# Tuning a minibinder against a winged helix-turn-helix regulator

The target is a bacterial winged helix-turn-helix transcriptional regulator.

Target sequence: MSAVDLTFAALGDPTRLAIVKLLANGPLRPSEIADALDQSRPLTSRHLRVLRKAGLVQDQVQSEDARQRVYELRQEPFSDIHEFLAEVEAFWNDQLLAFKAHAEASKRSGRSIAEKRAKKRDGKR

Starting binder: MDLKTIVDIFTVIFEIIYPDYTEEETRIYAKYIDAALRLAAEGSEEDRRYYEESRREFEELERRRARRQ

Computed backbone of the complex, before any changes:
Amino acid sequence: MSAVDLTFAALGDPTRLAIVKLLANGPLRPSEIADALDQSRPLTSRHLRVLRKAGLVQDQVQSEDARQRVYELRQEPFSDIHEFLAEVEAFWNDQLLAFKAHAEASKRSGRSIAEKRAKKRDGKR
Amino acid sequence: MDLKTIVDIFTVIFEIIYPDYTEEETRIYAKYIDAALRLAAEGSEEDRRYYEESRREFEELERRRARRQ
């Protein structure tokens, strides 16, 4: 199973997606996450374990007391998926531009208003 | 997994990567992603018009943001 597949499986649960959205604002303790989502602490800990196993969050010990453990996002997998989407968008935009160019050539009668409105999230063209 | 869930996931990822976009701006992105996914899935003429509308809206947003700084 690819890293993208693991990420989508982990985020396909509304509670886990909400946890990730909370952590986008900074590290939180499991109790803070549970309180924010009005969820039990054991359930929250289970979701955090799934997210950690999928590589989306990491924990840090803020002190030697385990109650001081905080969770934070790992940025890398989110950047990887965003980059993957950008590649898909670039491919789709290229197909749309080719379609538009063909349609304009077909109806051309001596004037053309070709505009490159579809730009440019990457250099692949 | 349904389209709404996929759009929600990409929207949250976008918010993580670009935290300075407002809620309104993020909705414009989400509409654009929804339109792109519909076009990829069905590819109807209606889907293409919706995609082009959403793309123009997102491109205009990007131009406005470039001018703000």

All structures and binding outcomes here are computed predictions, not measurements.

## Helix 1 and the flanking contacts

The first mutant is T5->H/I16->L/Y18->L. Its predicted affinity falls far below that of the starting binder, our initial template. In the template, T5 grazes target G12, I16 nestles against target L73 and F78, and loop residue Y18 hydrogen-bonds to target H82. Leucine cannot make that bond, but the mutant has no reliable pose to show what fails.

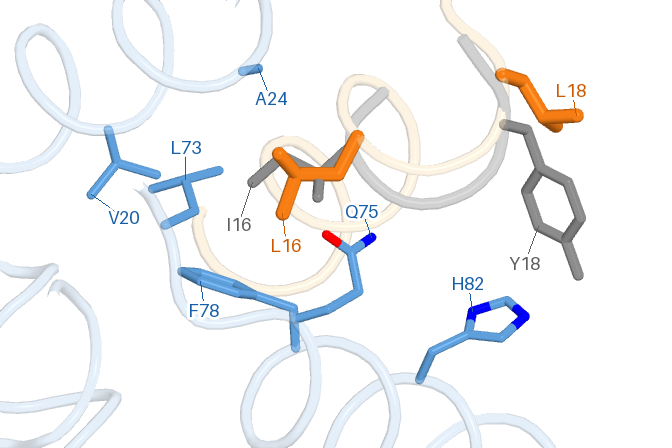
I16->L/Y18->L overlaid on the template's pose, with old side chains gray, new ones orange, and target residues including L73, F78 and H82 blue. Each close-up shows one of several predicted models, with close polar atoms joined by dashes; the text follows the consensus of the predictions, so the two can differ.

I16->V/E52->D/R56->V is a predicted loss for binding. The smaller valine at 16 still reaches target L73 and F78. On helix 3, D52 loses a faint contact with target K100, while position 56 stays off the interface. These modest changes do not clearly explain the loss.

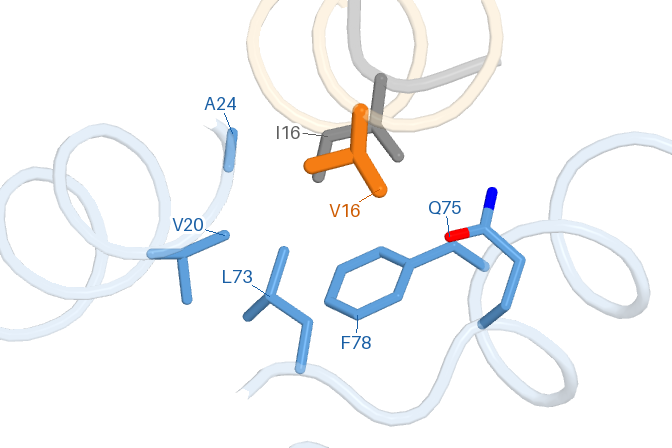
I16->V beside target V20, L73 and F78.

Benchmarked against the template, I6->M/Y29->F/F58->L/E59->S ranks lower for predicted binding. The pose shifts: M6, F29 and L58 meet target F8, F99 and H102 respectively, while binder Y51 leaves target L96. New contacts need not add up to a better fit.

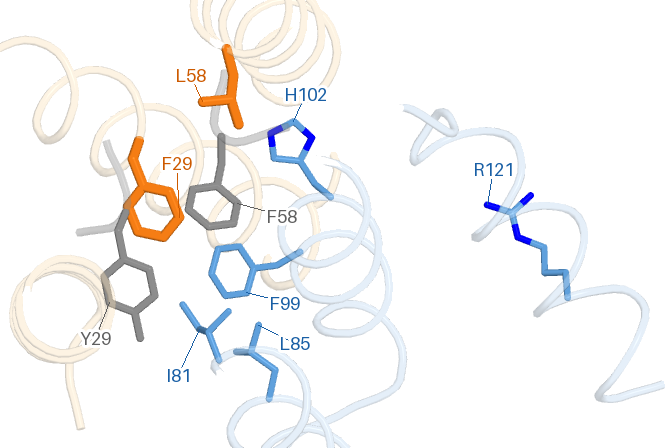
Y29->F/F58->L with target L85, F99 and H102.

Taken as a whole, D8->V/E15->A/L39->S/E52->S is expected to bind far less tightly than the template. No dependable pose emerges. The swaps remove the charge that pairs E15 with target K21 and the leucine resting on target W92, and either could matter.

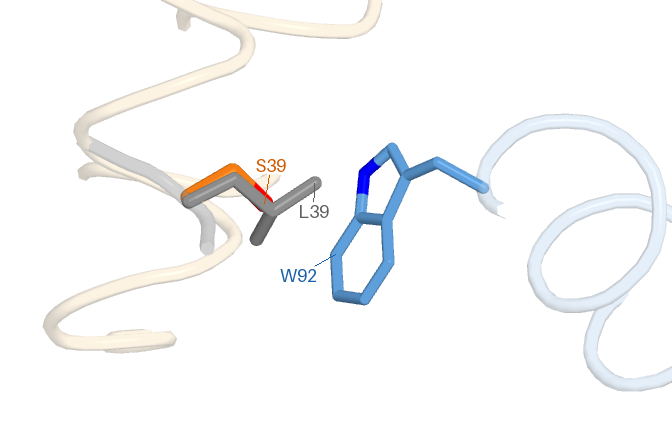
L39->S overlaid on the template's pose beside target W92.

## Around target W92

The predicted affinity conferred by A36->L/A40->N/R48->A exceeds the template's, making this the new template. On helix 2, A36 has no lasting contact, whereas leucine reaches target V88, E89 and W92. N40 turns a glancing contact with that tryptophan into a hydrogen bond. The pose shifts, and A48 gives up arginine's contact with target F99. A closer fit around W92 plausibly outweighs that, though no swap is tested alone.

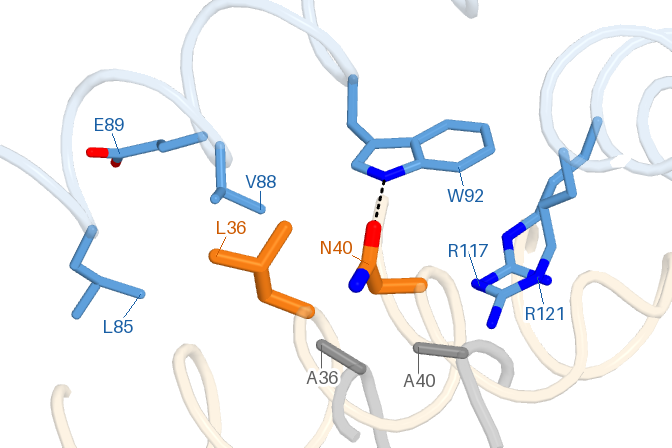
A36->L/A40->N with target V88, E89 and W92.

## Helix 1 from target F8 to K21

D8->E/I9->L/L39->I/A48->G is a large loss for modelled binding. L9 keeps isoleucine's partners, target F8, L11 and L17, and adds L85, but neighbouring binder F10 loses target F8 and I81. Position 39 trades target W92 for L96. Leucine and isoleucine differ only in branching, so shape may matter here beyond greasiness.

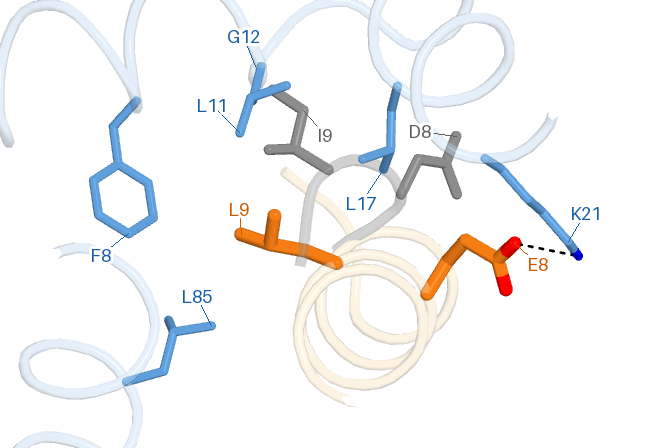
I9->L/D8->E with target F8, L11, L17 and L85.

Against the template, E15->R/I17->L/E42->Q/E52->A ranks lower for predicted binding. Arginine replaces a salt bridge to target K21 with a likely repulsion. Alanine removes E52's contacts in this pose, with target L96 and K100. The binder's new L17 adds target F78 and S79, apparently without compensating.

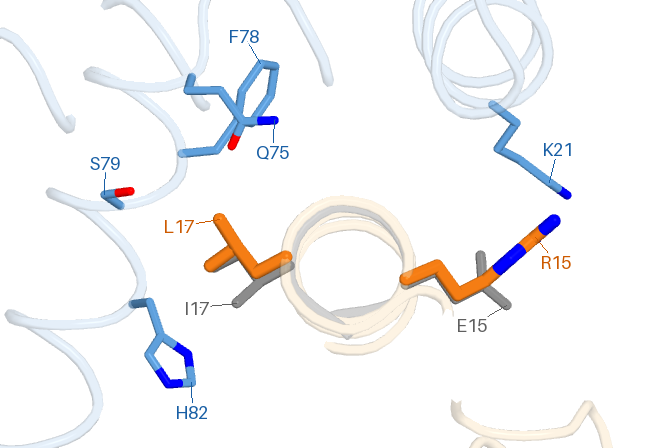
I17->L/E15->R with target K21, F78, S79 and H82.

## Helices 2 and 3 along target E89 to K100

The Y32->W/A41->R/E52->D mutant is expected to bind less tightly than the template. Tryptophan still leans on target E89 but loses tyrosine's hydrogen bond to it. D52 keeps the salt bridge to target K100, yet binder R55 and R56 now sit near that lysine, possibly repelling it.

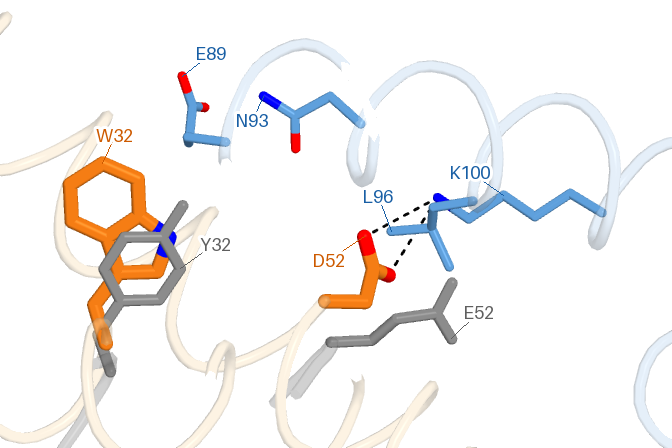
E52->D/Y32->W with target E89, L96 and K100.

With L36->R/G43->P/E52->G, computed affinity trails the template's by a wide margin. Arginine retains target W92 but lets go of V88 and E89, and binder Y32 also detaches from E89. G52 has no side chain to reach the target. A charge probably suits position 36 poorly, though the loop proline and helix glycine could also disturb the fold.

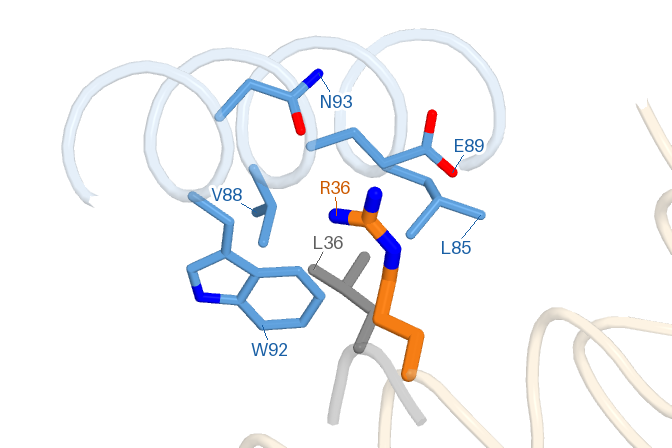
L36->R with target V88, E89 and W92.

Y32->F/A41->G/E52->A is a heavy predicted loss for binding. Phenylalanine lacks the hydroxyl that bonds to target E89, and binder Y51 redirects its own hydrogen bond there from target N93. A52 again loses target L96 and K100, while glycine may loosen helix 2.

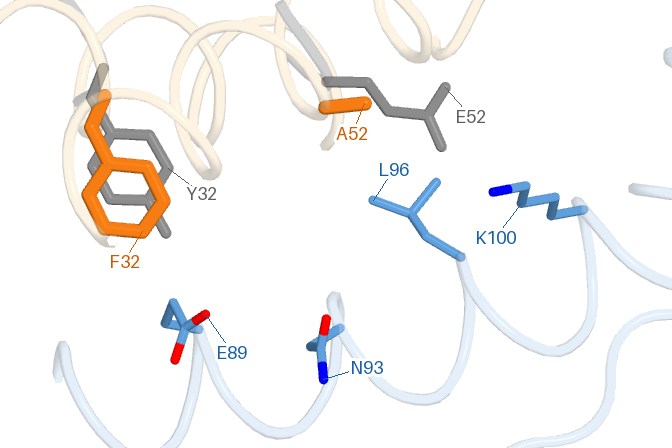
Y32->F/E52->A with target E89, N93, L96 and K100.

Compared with the template, Y18->L/Y32->W/A41->S ranks far lower for modelled binding. L18 parts from target H82 altogether. W32 gains target L85 but forfeits the bond to E89. Both mutants carrying Y18->L fare very poorly, which suggests, without isolating it, that this tyrosine matters.

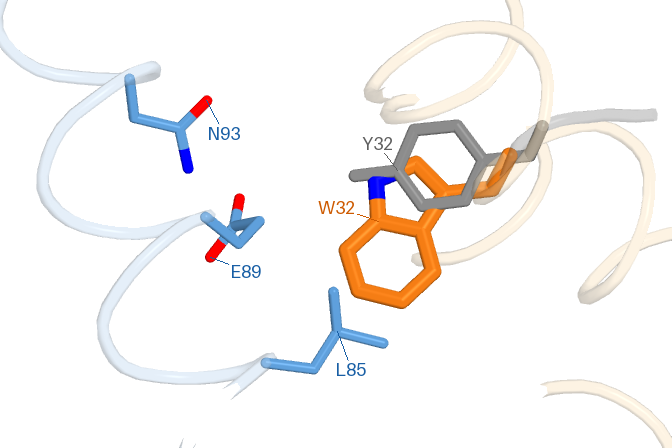
Y32->W with target L85, E89 and N93.

Taken together, T5->I/E15->M/Y51->W is expected to bind more weakly than the template. I5 settles against target G12, but M15 can only lie against target K21, with no salt bridge. W51 stays on target L96 while losing the hydrogen bond to N93. The added nonpolar surface seems a poor exchange.

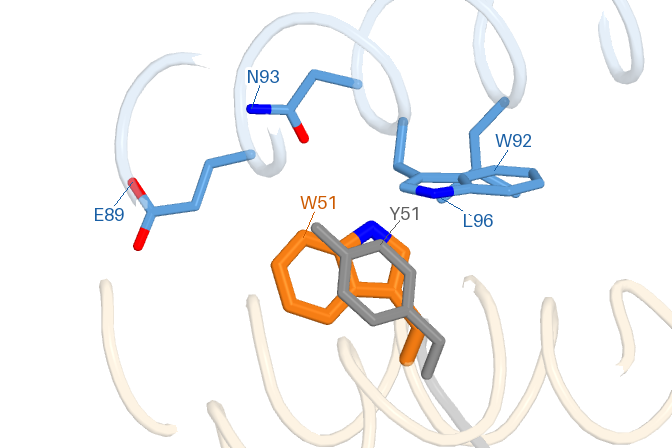
Y51->W with target W92, N93 and L96.

## The nonpolar patch around target F78

Predicted affinity with F10->Y/I16->K/N40->D/E45->D falls far short of the template's. The mutant cannot be placed with confidence. Lysine would put a charge against the oily target L73 and F78, a plausible cause. However, F10's contacts with target F8, I81 and L85 and N40's bond to target W92 are also at stake.

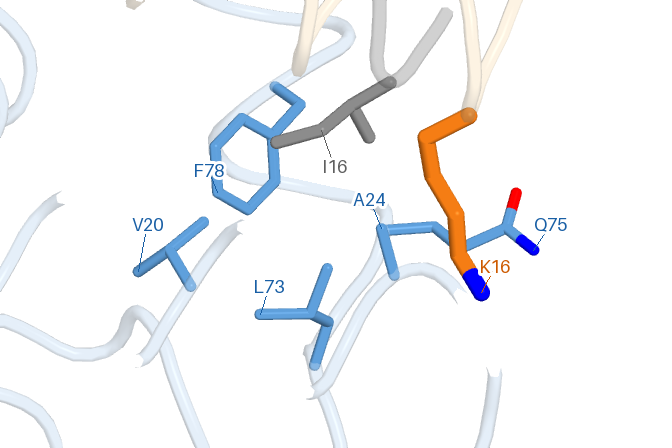
I16->K overlaid on the template's pose near target V20, L73 and F78.

I6->K/F10->A/I13->A/R55->H is a predicted gain for binding and becomes the template. K6 lies against target F8, which isoleucine only brushes. A10 largely withdraws from the interface, A13 keeps target F78 and I81, and H55 leaves target N93. Smaller side chains may let helix 1 seat better, since binder I17 now reaches target F78 and S79. Binder E15's salt bridge disappears, so it looks dispensable.

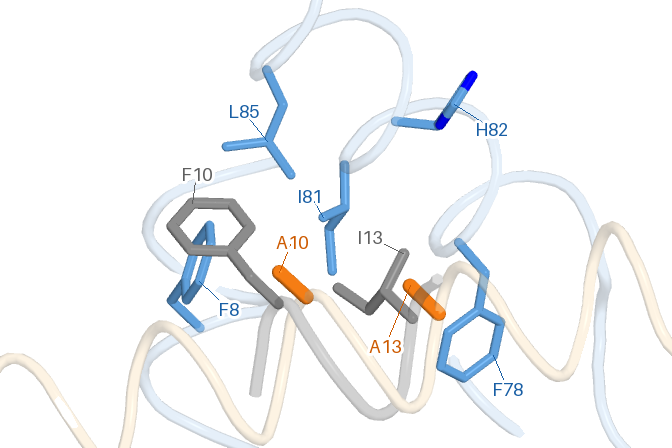
I13->A/F10->A with target F8, F78, I81 and L85.

## Helix 3 beside target L96 and F99

Benchmarked against this template, D2->S/F14->H/E52->L ranks higher for predicted binding and replaces it. Position 52 exchanges its salt bridge to target K100 for nonpolar contact with L96 and F99, and binder A48 also closes on L96. Neither S2 nor H14 holds the target, so leucine is the likeliest contributor, though unproven. Covering oily surface can be worth more than an exposed charge pair.

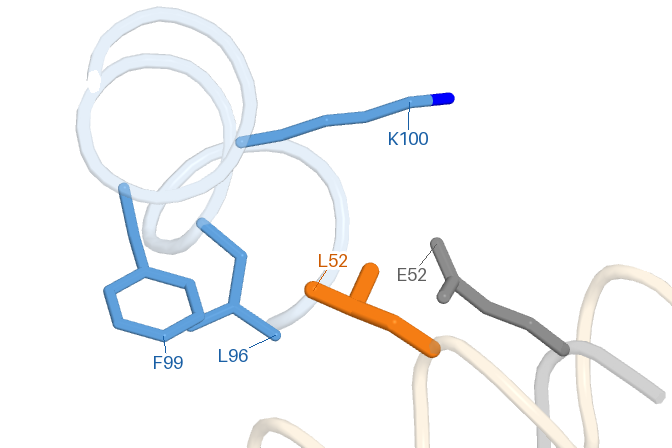
E52->L with target L96, F99 and K100.

## Helix 1 and the interface rim

The I9->T/I16->S/Y32->R mutant is expected to bind much less tightly than the template. It finds no trustworthy pose. Both isoleucines cover nonpolar target patches, F8/L11/L17 and L73/F78, which small polar residues probably serve badly. Arginine also replaces the tyrosine bonded to target E89.

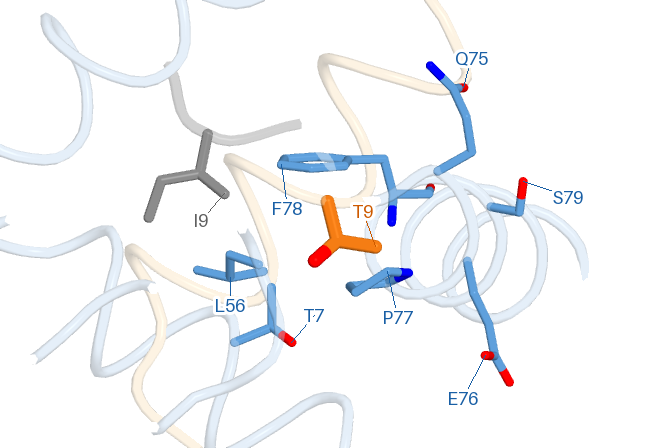
I9->T overlaid on the template's pose, with target T7, L56 and F78 among the residues drawn.

The modelled affinity of A13->V/Y32->M/R49->W roughly equals that of the template, which stays. Valine keeps target F78 and I81, and W49 adds target A103 to F99. M32 contacts target E89 without a hydrogen bond, but binder H55 now supplies one and E15 regains its salt bridge, perhaps offsetting the loss.

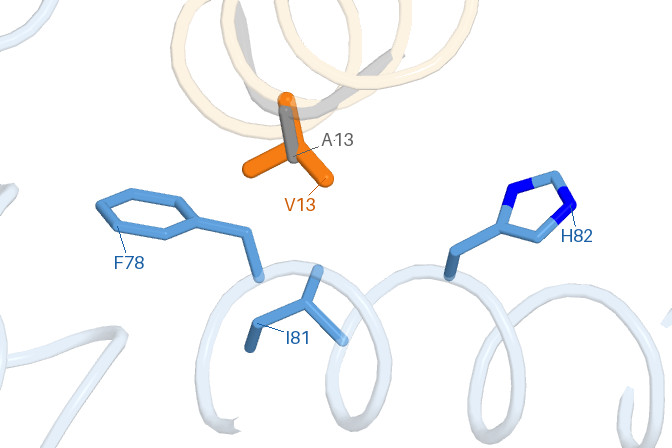
A13->V with target F78, I81 and H82.

K6->E/D8->N/E45->R is about binding-neutral in the prediction, so the template is unchanged. Positions 6 and 45 still rest against target F8 and F99 despite reversed charges, and position 8 still only skims target L17. These contacts probably depend little on charge.

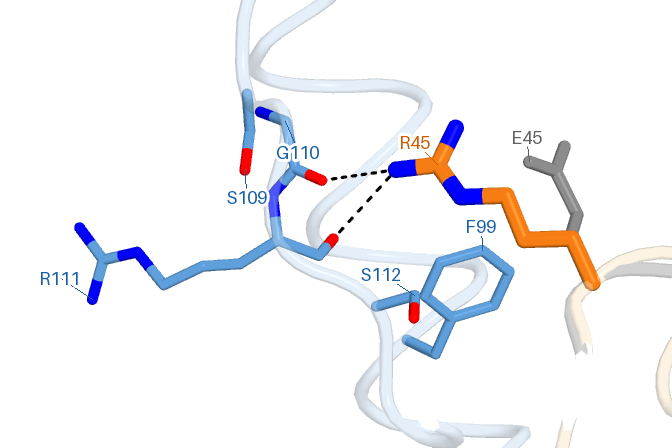
E45->R near target F99 and R111, with the old binder overlaid on the new pose.

## What this target wants

The best design combines A36->L/A40->N/R48->A, I6->K/F10->A/I13->A/R55->H and D2->S/F14->H/E52->L. It is predicted to bind far better than the start, with a confidently modelled interface.

Final binder: MSLKTKVDIATVAHEIIYPDYTEEETRIYAKYIDALLRLNAEGSEEDARYYLESHREFEELERRRARRQ

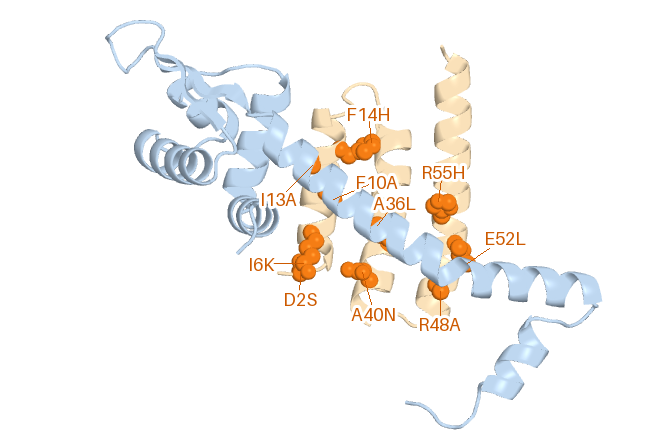
The final complex, with the target pale blue, the binder pale orange and side chains that differ from the start as orange spheres.

The predictions favor nonpolar contact at both ends of the interface, though every lesson comes from grouped swaps. On binder helix 1, that means isoleucine at 9 for target F8, L11 and L17, and at 16 for target L73 and F78, supported by binder V12 and I17. Alanine suffices at 10 and 13. On helix 2, L36, L39 and the hydrogen-bonding N40 gather around target W92. On helix 3, L52 covers target L96 and F99.

They also favor binder tyrosines at 18, 32 and 51, bonding to target H82, E89 and N93, although methionine at 32 is tolerated in one combination. Charge looks negotiable at binder positions 6 and 45. The swaps to avoid are those that accompany predicted losses: polar or charged residues at 9, 16, 36 or 39, altered branching at 9, 16 or 39, a positive charge facing target K21, and alanine or glycine at 52.